# Fitting a nanobody to the helix and strand of FtsK

A phenylalanine on a target helix sits in the middle of this binding site, with hydrophobic nanobody side chains gathered around its ring. The target is the DNA translocase FtsK from Bacillota, possibly just one domain of it. All structures and outcomes here are computed predictions, not measurements.

Target sequence: MFIFFKRRFWNSGILDETFKSFCIGANVESAVVGTSITKYEIKLATGTKVSRVVNLSDDLALALAAKDTRIEAPIPGKSLVGVDIPNA

Starting nanobody: EVQLVESGGGLVQPGGSLRLSCTASGMISSISIMGWYRQAPGNQRELAATIRSSGSTYYADSVKGRFTISRDKNTVYLQMNSLKPEDTAVYYCHLMTPIGPRRLRSYWGQGTQVTVSS

In silico complex, binder last:
């Protein structure tokens, strides 16, 4: 068991609740823990525009009490959007 | 590979009860979260309830006091009491679990229909 997964479960829940609060059809699909950032990979429901998630950057940072967030699109051909959150 | 097997949906009258169950087949971490989401026609999928491996629970306001989530290792249950027509939806089992030293992943069931109608 790795204690650092507990924080990532918590952050995943906050992300899902934030998407629900803004009526965005999106859920966390996976998280990849790096040394300085954690990348959350977000699955978009059919018909959900990527721009709606990108426009939430500041709201996501606030909800996670993070100094900054970065939205990036992962590998082309996927319905996944990346949200990079600095590790504490 | 983890698969989620759901059961317990059906047709019930308002005020009735149903119990959903879902079992994760395959190896999952002792630190994981399981739960239930639901999606009514024309709506986005929304969280109904979650339970962590520690036993800590969360409920959406729309179901508090009527739904009870419980868990026995790899099996999660949702007891739904005092059902209302607005509870009509496809209910999806959800699991988030470590799949490696640095990766978490979500898994979804195929969904089970709950219909509350007279």
């Amino acid at each position: 068991m790795f204690i650092f997964f507990k924080r990532r479960f918590w952050n995943s829940g906050i992300l899902d609740e934030t998407f629900k609060s803004f009526c965005i059809g999106a859920n966390v699909e996976s998280a990849v823990v790096g040394t300085s950032i954690t990348k959350y990979e977000i699955k978009l429901a059919t018909g959900t525009k990527v721009s709606r998630v990108v426009n939430l950057s500041d709201d996501l940072a606030l909800a996670l009490a993070a100094k900054d967030t970065r939205i990036e699109a992962p590998i082309p051909g996927k319905s996944l959007v990346g949200v990079d959150i600095p590790n504490a | 590979e983890v698969q989620l097997v759901e059961s317990g949906g059906g047709l019930v009258q308002p005020g009735g009860s149903l119990r959903l169950s879902c079992t994760a087949s395959g190896m999952i971490s002792s630190i994981s979260i399981m739960g239930w989401y639901r999606q009514a026609p024309g709506n986005q999928r929304e969280l109904a309830a979650t339970i962590r491996s520690s036993g800590s629970t969360y409920y959406a306001d729309s179901v508090k006091g009527r739904f009870t989530i419980s868990r026995d290792k790899n099996t999660v249950y949702l007891q739904m009491n005092s059902l209302k027509p607005e509870d009509t939806a496809v209910y999806y089992c959800h699991l988030m679990t470590p799949i490696g030293p640095r990766r978490l992943r979500s898994y979804w069931g195929q969904g089970t229909q709950v219909t509350v109608s007279s």

Residues are numbered sequentially along each chain, not by an antibody scheme. The central phenylalanine is target F9, against which binder I33, M96 and L104 rest at the start. The nanobody's CDR3 loop runs along a target strand, forming backbone hydrogen bonds with E29, A31 and V33, while its framework makes polar contacts with target D16 and K20. Each candidate is compared with the parent sequence, meaning the best design so far.

## CDR2 and the target helix

What happens with S54D, which puts a negative charge in CDR2?

Result: Predicted binding is much stronger, and S54D enters the parent sequence. The serine has no consistent partner, and the aspartate only grazes target W10, while binder R103 loses its packing against target V32. These contacts do not explain so large a gain, though an acid may suit a helix that carries several basic residues.

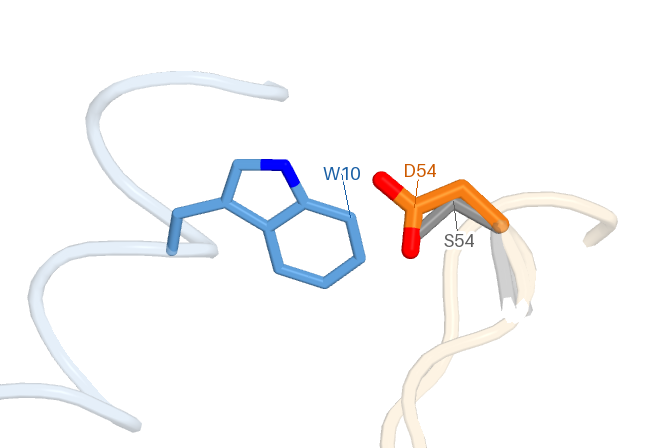
S54D beside target W10, with the old binder laid onto the new pose; close-ups show the old side chain in gray, the new one in orange and target residues in blue. Throughout, dashed lines are the polar contacts of just the one model drawn; some don't hold up in repeat predictions, and the text doesn't count them.

## CDR3 and CDR1 around target F9

How does the design respond to L104Y, an aromatic ring in CDR3?

Result: The substitution is predicted to be severely damaging. The leucine lies between helix and strand, touching target F5, F9, S30 and A31, and its backbone hydrogen-bonds to A31. With tyrosine, the nanobody cannot be placed reliably. The long, polar-tipped ring probably fits this hydrophobic space poorly.

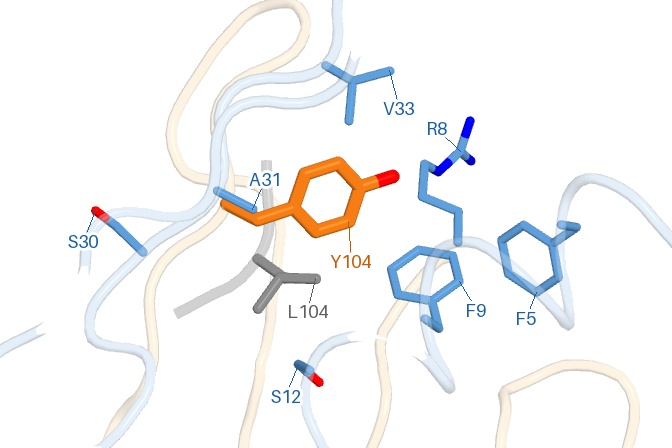
L104Y among target F5, F9, S30 and A31.

What does a ring do in CDR1, as S32F?

Result: Predicted binding is weaker. Serine and phenylalanine both merely brush target F9 and W10, so the added hydrophobic surface brings no real packing. The contacts give no clear cause for the loss.

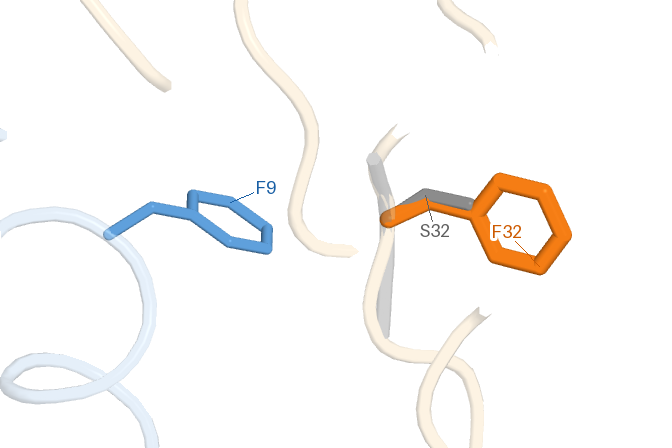
S32F next to target F9.

Does it matter if the neighbouring isoleucine becomes its isomer, in I33L?

Result: By the model, this candidate is far less likely to bind. In the parent sequence, binder I33 rests against target F9 and W10, whereas leucine yields no dependable binding arrangement. Size and hydrophobicity hardly change, which suggests that the position of the side-chain branch matters.

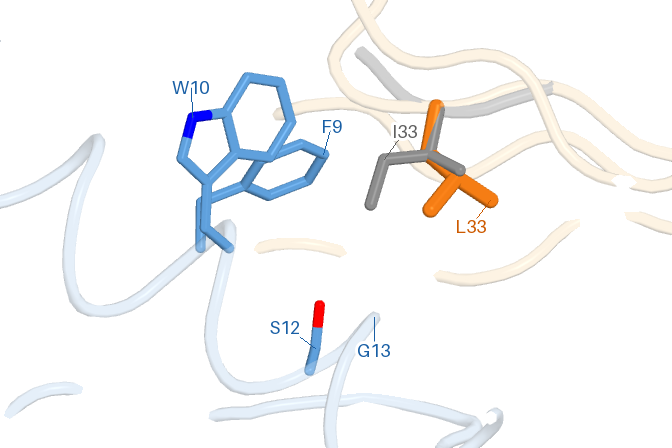
I33L laid onto the earlier design's pose, with target F9, W10, S12 and G13.

How does a smaller, more polar side chain fare in CDR3, with L104T?

Result: The modelled interaction gets much weaker. Leucine's packing against target F5 and F9 gives way to a complex too uncertain to read. Threonine probably leaves the space underfilled and brings a hydroxyl into nonpolar surroundings.

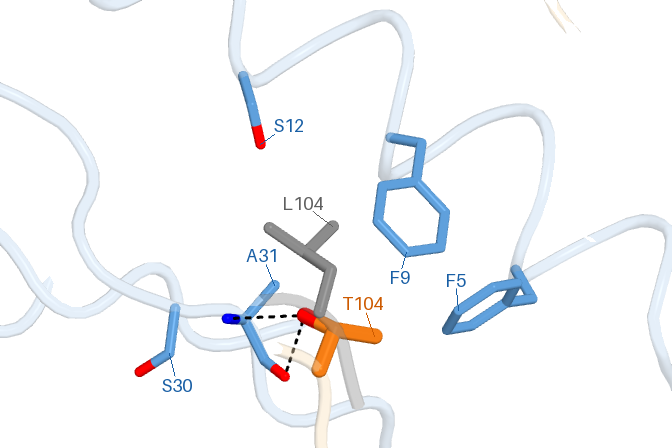
L104T with target F5, F9, S12 and A31.

## The strand pairing and the rim of the site

What does an extra methyl group do further along CDR3, in S106T?

Result: It is predicted to be neutral, and the parent sequence keeps serine. Both residues hydrogen-bond to the backbone of target V28, pair backbones with target E29 and lean against it. Threonine adds a hydrogen bond to the E29 backbone. Elsewhere, binder R103 regains target V32 while binder L47 loses target E17. Either small hydroxyl residue appears to serve here.

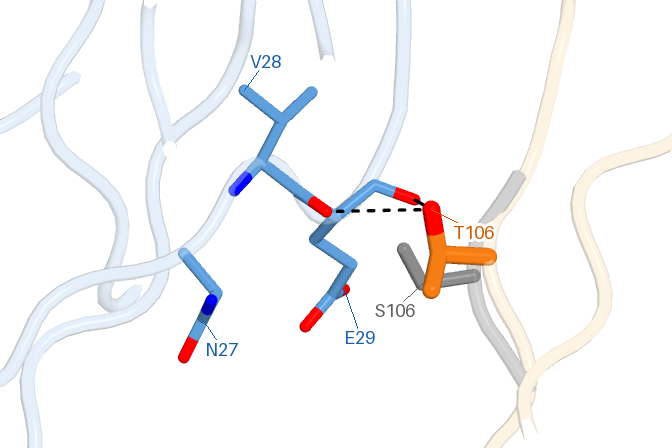
S106T alongside target N27, V28 and E29.

What about a polar amide in CDR1, with S32N?

Result: The substitution is predicted to be deleterious. Serine lightly touches target F9 and W10, and asparagine retains only the faint contact with F9. Since phenylalanine also loses ground here, the loop may prefer a small residue regardless of polarity.

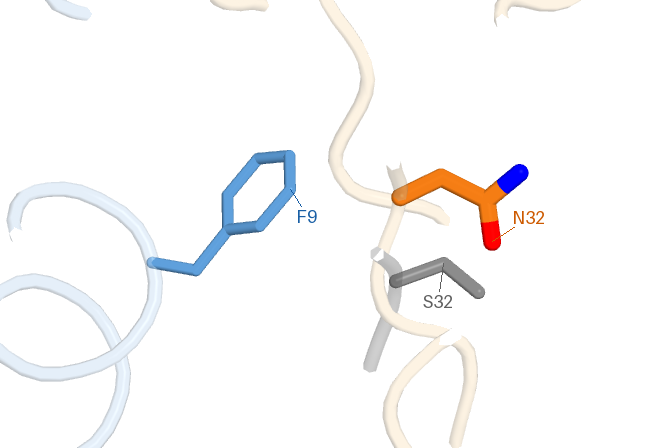
S32N near target F9.

Does swapping a hydroxyl for a methyl in CDR3, as T97V, change anything?

Result: Predicted binding is far weaker. The threonine only skims target F9, yet valine leaves the nanobody without a trustworthy placement. That slight contact cannot explain the loss, so the polar group may instead help CDR3 hold its shape.

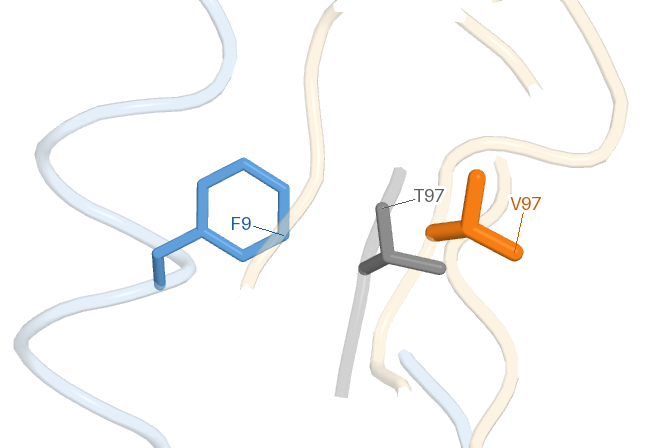
T97V beside target F9.

What follows from R52D+T97F, a charge reversal in CDR2 together with a ring in CDR3?

Result: The pair is predicted to be highly damaging. In the parent sequence, binder R52 lies against target W10 and binder T97 grazes target F9, but the candidate has no reliable pose. Lost tryptophan packing or lost polarity at binder position 97 could be responsible, and the two cannot be separated.

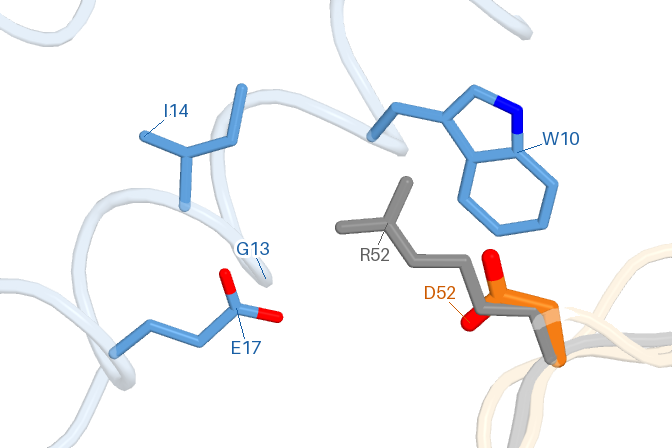
R52D laid onto the earlier design's pose, with target W10, G13, I14 and E17.

## CDR3 between helix and strand

What happens when leucine is exchanged for its isomer in L104I?

Result: The modelled interaction gets much stronger, and L104I joins S54D in the parent sequence. Isoleucine keeps the packing against target F5, F9 and A31 and the backbone hydrogen bond to A31, while the contact with target S30 drops away. No new contact explains the gain. Branching next to the backbone favors an extended conformation, so isoleucine may steady the strand pairing. Threonine branches there too, but presumably lacks the necessary hydrophobic bulk.

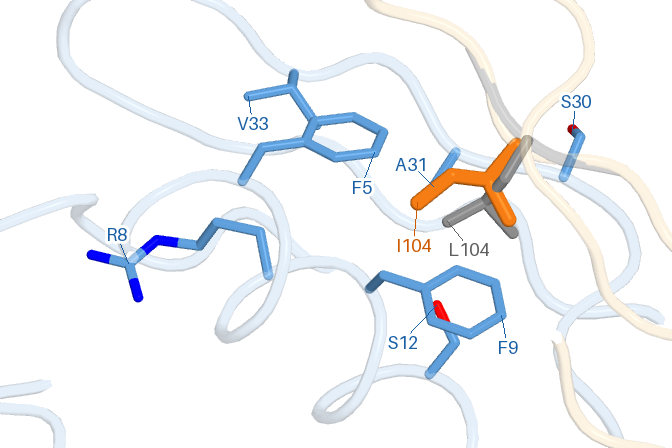
L104I among target F5, R8, F9, S30 and A31.

How does CDR3 take a redistribution of charge, R102D+S106R?

Result: This candidate is much less likely to bind, by the model. Binder R102 pairs its backbone with target V33, and binder S106 hydrogen-bonds to target V28 and E29. With both replaced, no credible complex emerges. Arginine may crowd the serine's place, or aspartate, a poor strand former, may loosen the pairing, but neither is tested alone.

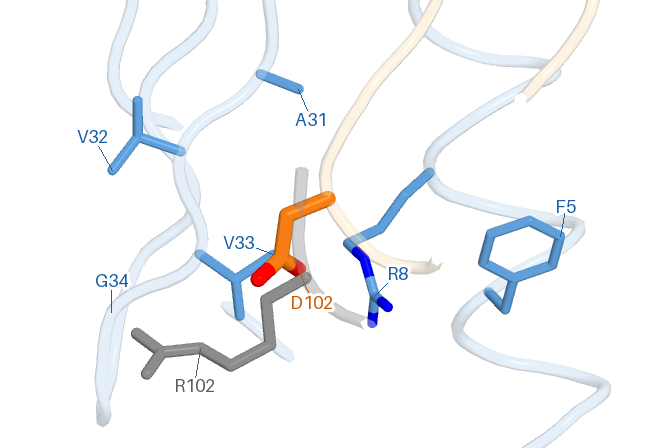
R102D with target F5, R8, V32 and V33.

## The aromatic face of the helix and its neighbours

What does a larger, aromatic side chain do in CDR1, as I33Y?

Result: Predicted binding is weaker. Isoleucine contacts both target F9 and W10, but tyrosine keeps only F9, and the nanobody shifts. Binder I31 trades target K6 for F2, binder Q44 trades target A45 for C23, and binder Y37 leaves target N27. Together with I33L, this suggests that the position needs isoleucine's particular shape.

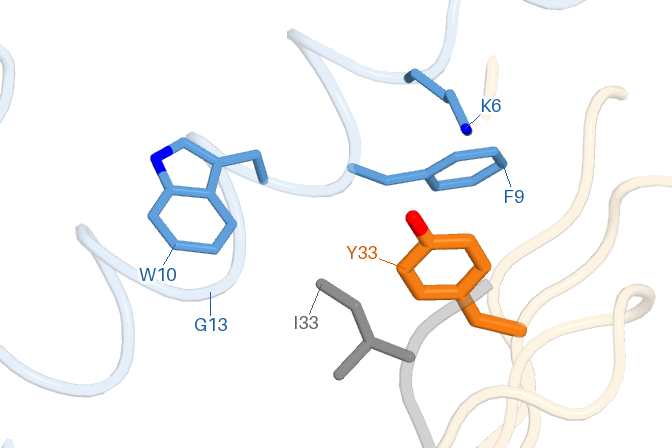
I33Y facing target K6, F9, W10 and G13.

How does R52F+I104L fare, placing a ring in CDR2 and restoring leucine in CDR3?

Result: The combination is predicted to be deleterious. Where arginine packs only against target W10, phenylalanine also reaches K6 and F9. In the shifted pose, however, binder L104 exchanges packing against target F9 and A31 for R8 and V33, and binder I33 loses target W10. Undoing L104I is a plausible cause, although the effect of R52F alone is unknown.

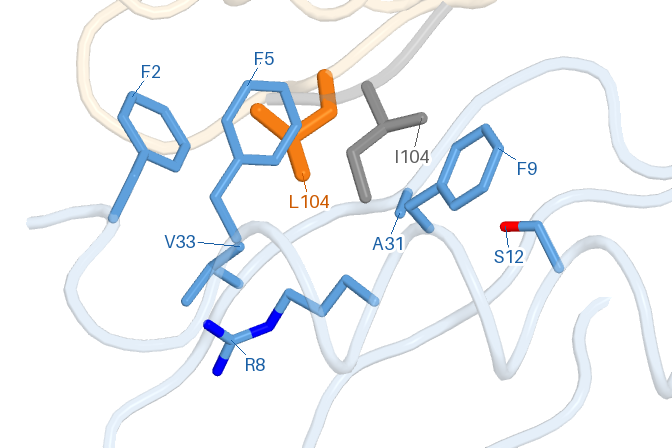
I104L with target F5, R8, F9, A31 and V33.

What of Y58F+I104M, which removes a hydroxyl from CDR2 and puts a flexible side chain in CDR3?

Result: The modelled interaction gets weaker. Binder position 58 still rests against target E17. Methionine holds target F9 and A31 but loses F5, while the framework gains contacts with target G25 and K20. The unbranched chain may fit less snugly, but the missing hydroxyl could also contribute.

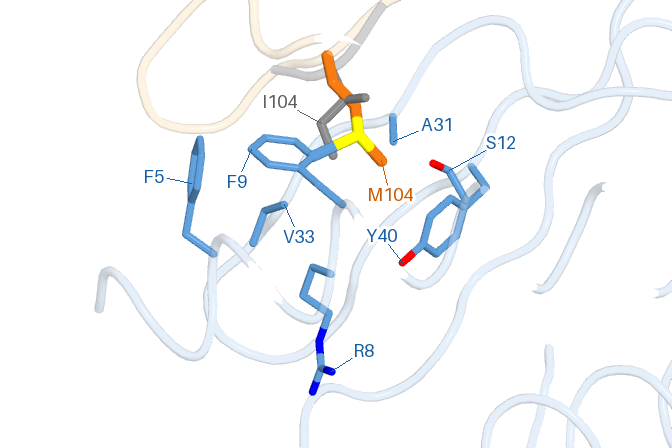
I104M among target F5, F9, A31 and V33.

## Loop positions flanking the core

What is the effect of making CDR3 more hydrophobic with T97I+R105L?

Result: Predicted binding is much weaker. Binder T97 has only a glancing contact with target F9, as does binder R105 with target E29 and S30, yet the candidate cannot be placed with any certainty. The loss echoes the other nonpolar substitutions at position 97, though removing a positive charge near target E29 may matter too.

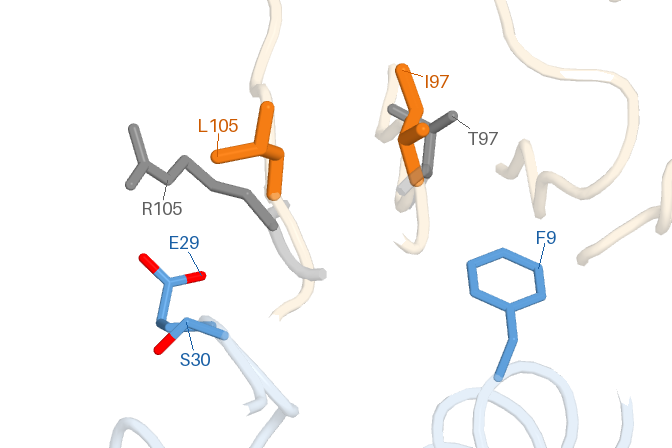
T97I+R105L laid onto the earlier design's pose, with target F9, E29 and S30.

What happens with R52Q+T97R, which takes an arginine out of CDR2 and adds one to CDR3?

Result: The pair is predicted to be advantageous, and both substitutions enter the parent sequence. Glutamine preserves the packing against target W10, extends it to K6 and F9, and hydrogen-bonds to the K6 backbone. Binder R97, like threonine, only brushes target F9. The nanobody shifts, bringing its Y37 against target D16 and its Q44 against target K20 and C23, at the expense of some earlier contacts. Glutamine shows the more visible change, but neither substitution can claim the gain alone. Position 97 evidently can accept a large polar residue in this setting.

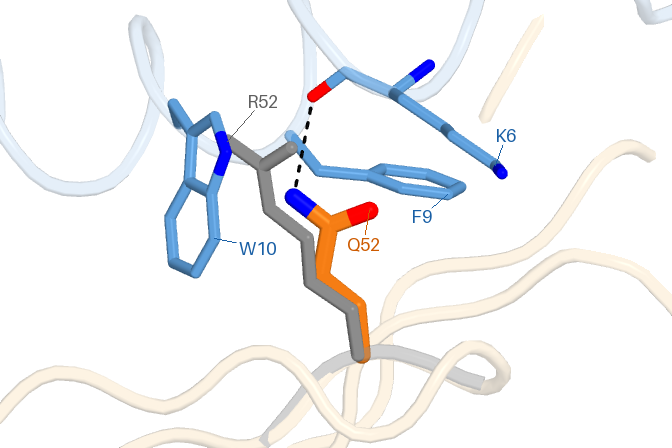
R52Q with target K6, F9 and W10, the old binder laid onto the new pose.

Does replacing a rigid CDR3 proline with an acid, P101E, make a difference?

Result: It is predicted to be tolerated, with essentially no change, and the parent sequence keeps proline. The proline grazes target M1 and F5, and glutamate adds only an equally light touch on F4. This position probably lies too far toward the edge to contribute much.

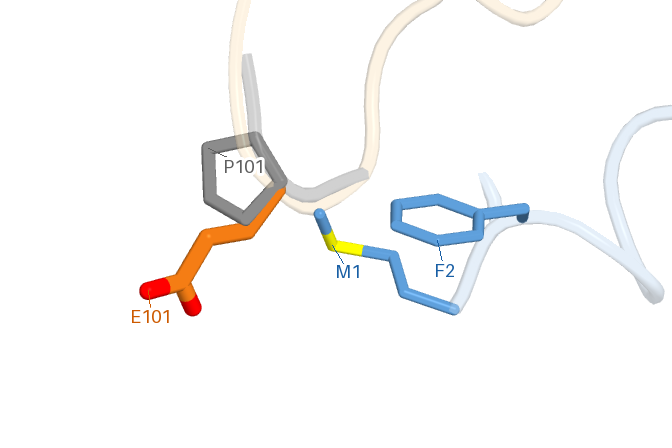
P101E near target M1 and F2.

## The interface as a whole

The best design carries R52Q+S54D+T97R+L104I. Its predicted binding is much stronger than that of the starting nanobody, and its interface is modelled with confidence.

Final sequence: EVQLVESGGGLVQPGGSLRLSCTASGMISSISIMGWYRQAPGNQRELAATIQSDGSTYYADSVKGRFTISRDKNTVYLQMNSLKPEDTAVYYCHLMRPIGPRRIRSYWGQGTQVTVSS

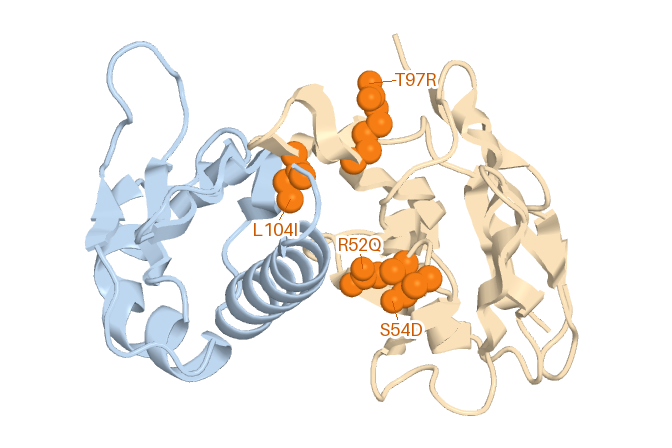
The whole final complex, with the target in pale blue, the binder in pale orange and side chains that differ from the start as orange spheres.

The predictions favor closely fitted aliphatic side chains around target F5, F9 and W10. Isoleucine is the preferred residue among those tried at binder positions 33 and 104, with binder I31, M96 and P98 completing the hydrophobic patch. Beside it, binder R102, I104 and S106 pair their backbones with the target strand, and either serine or threonine suits position 106.

Around this core, the predictions favor polar residues. In the final model, binder Q52 lies along the helix, binder D54 forms a salt bridge with target K6, and binder Y58 hydrogen-bonds to target E17. Binder Y37, E46 and R103 meet target D16, K20 and E41, respectively. Binder position 32 does best as serine, and position 97 as a polar residue, with arginine supported only alongside Q52.

The predictions argue against enlarging binder position 32, reshaping position 33, making position 97 nonpolar, putting tyrosine or threonine at position 104, or changing the charges at positions 102 and 106 together. On this target, even moving one methyl group, or altering a residue that scarcely meets the surface, can greatly change predicted binding.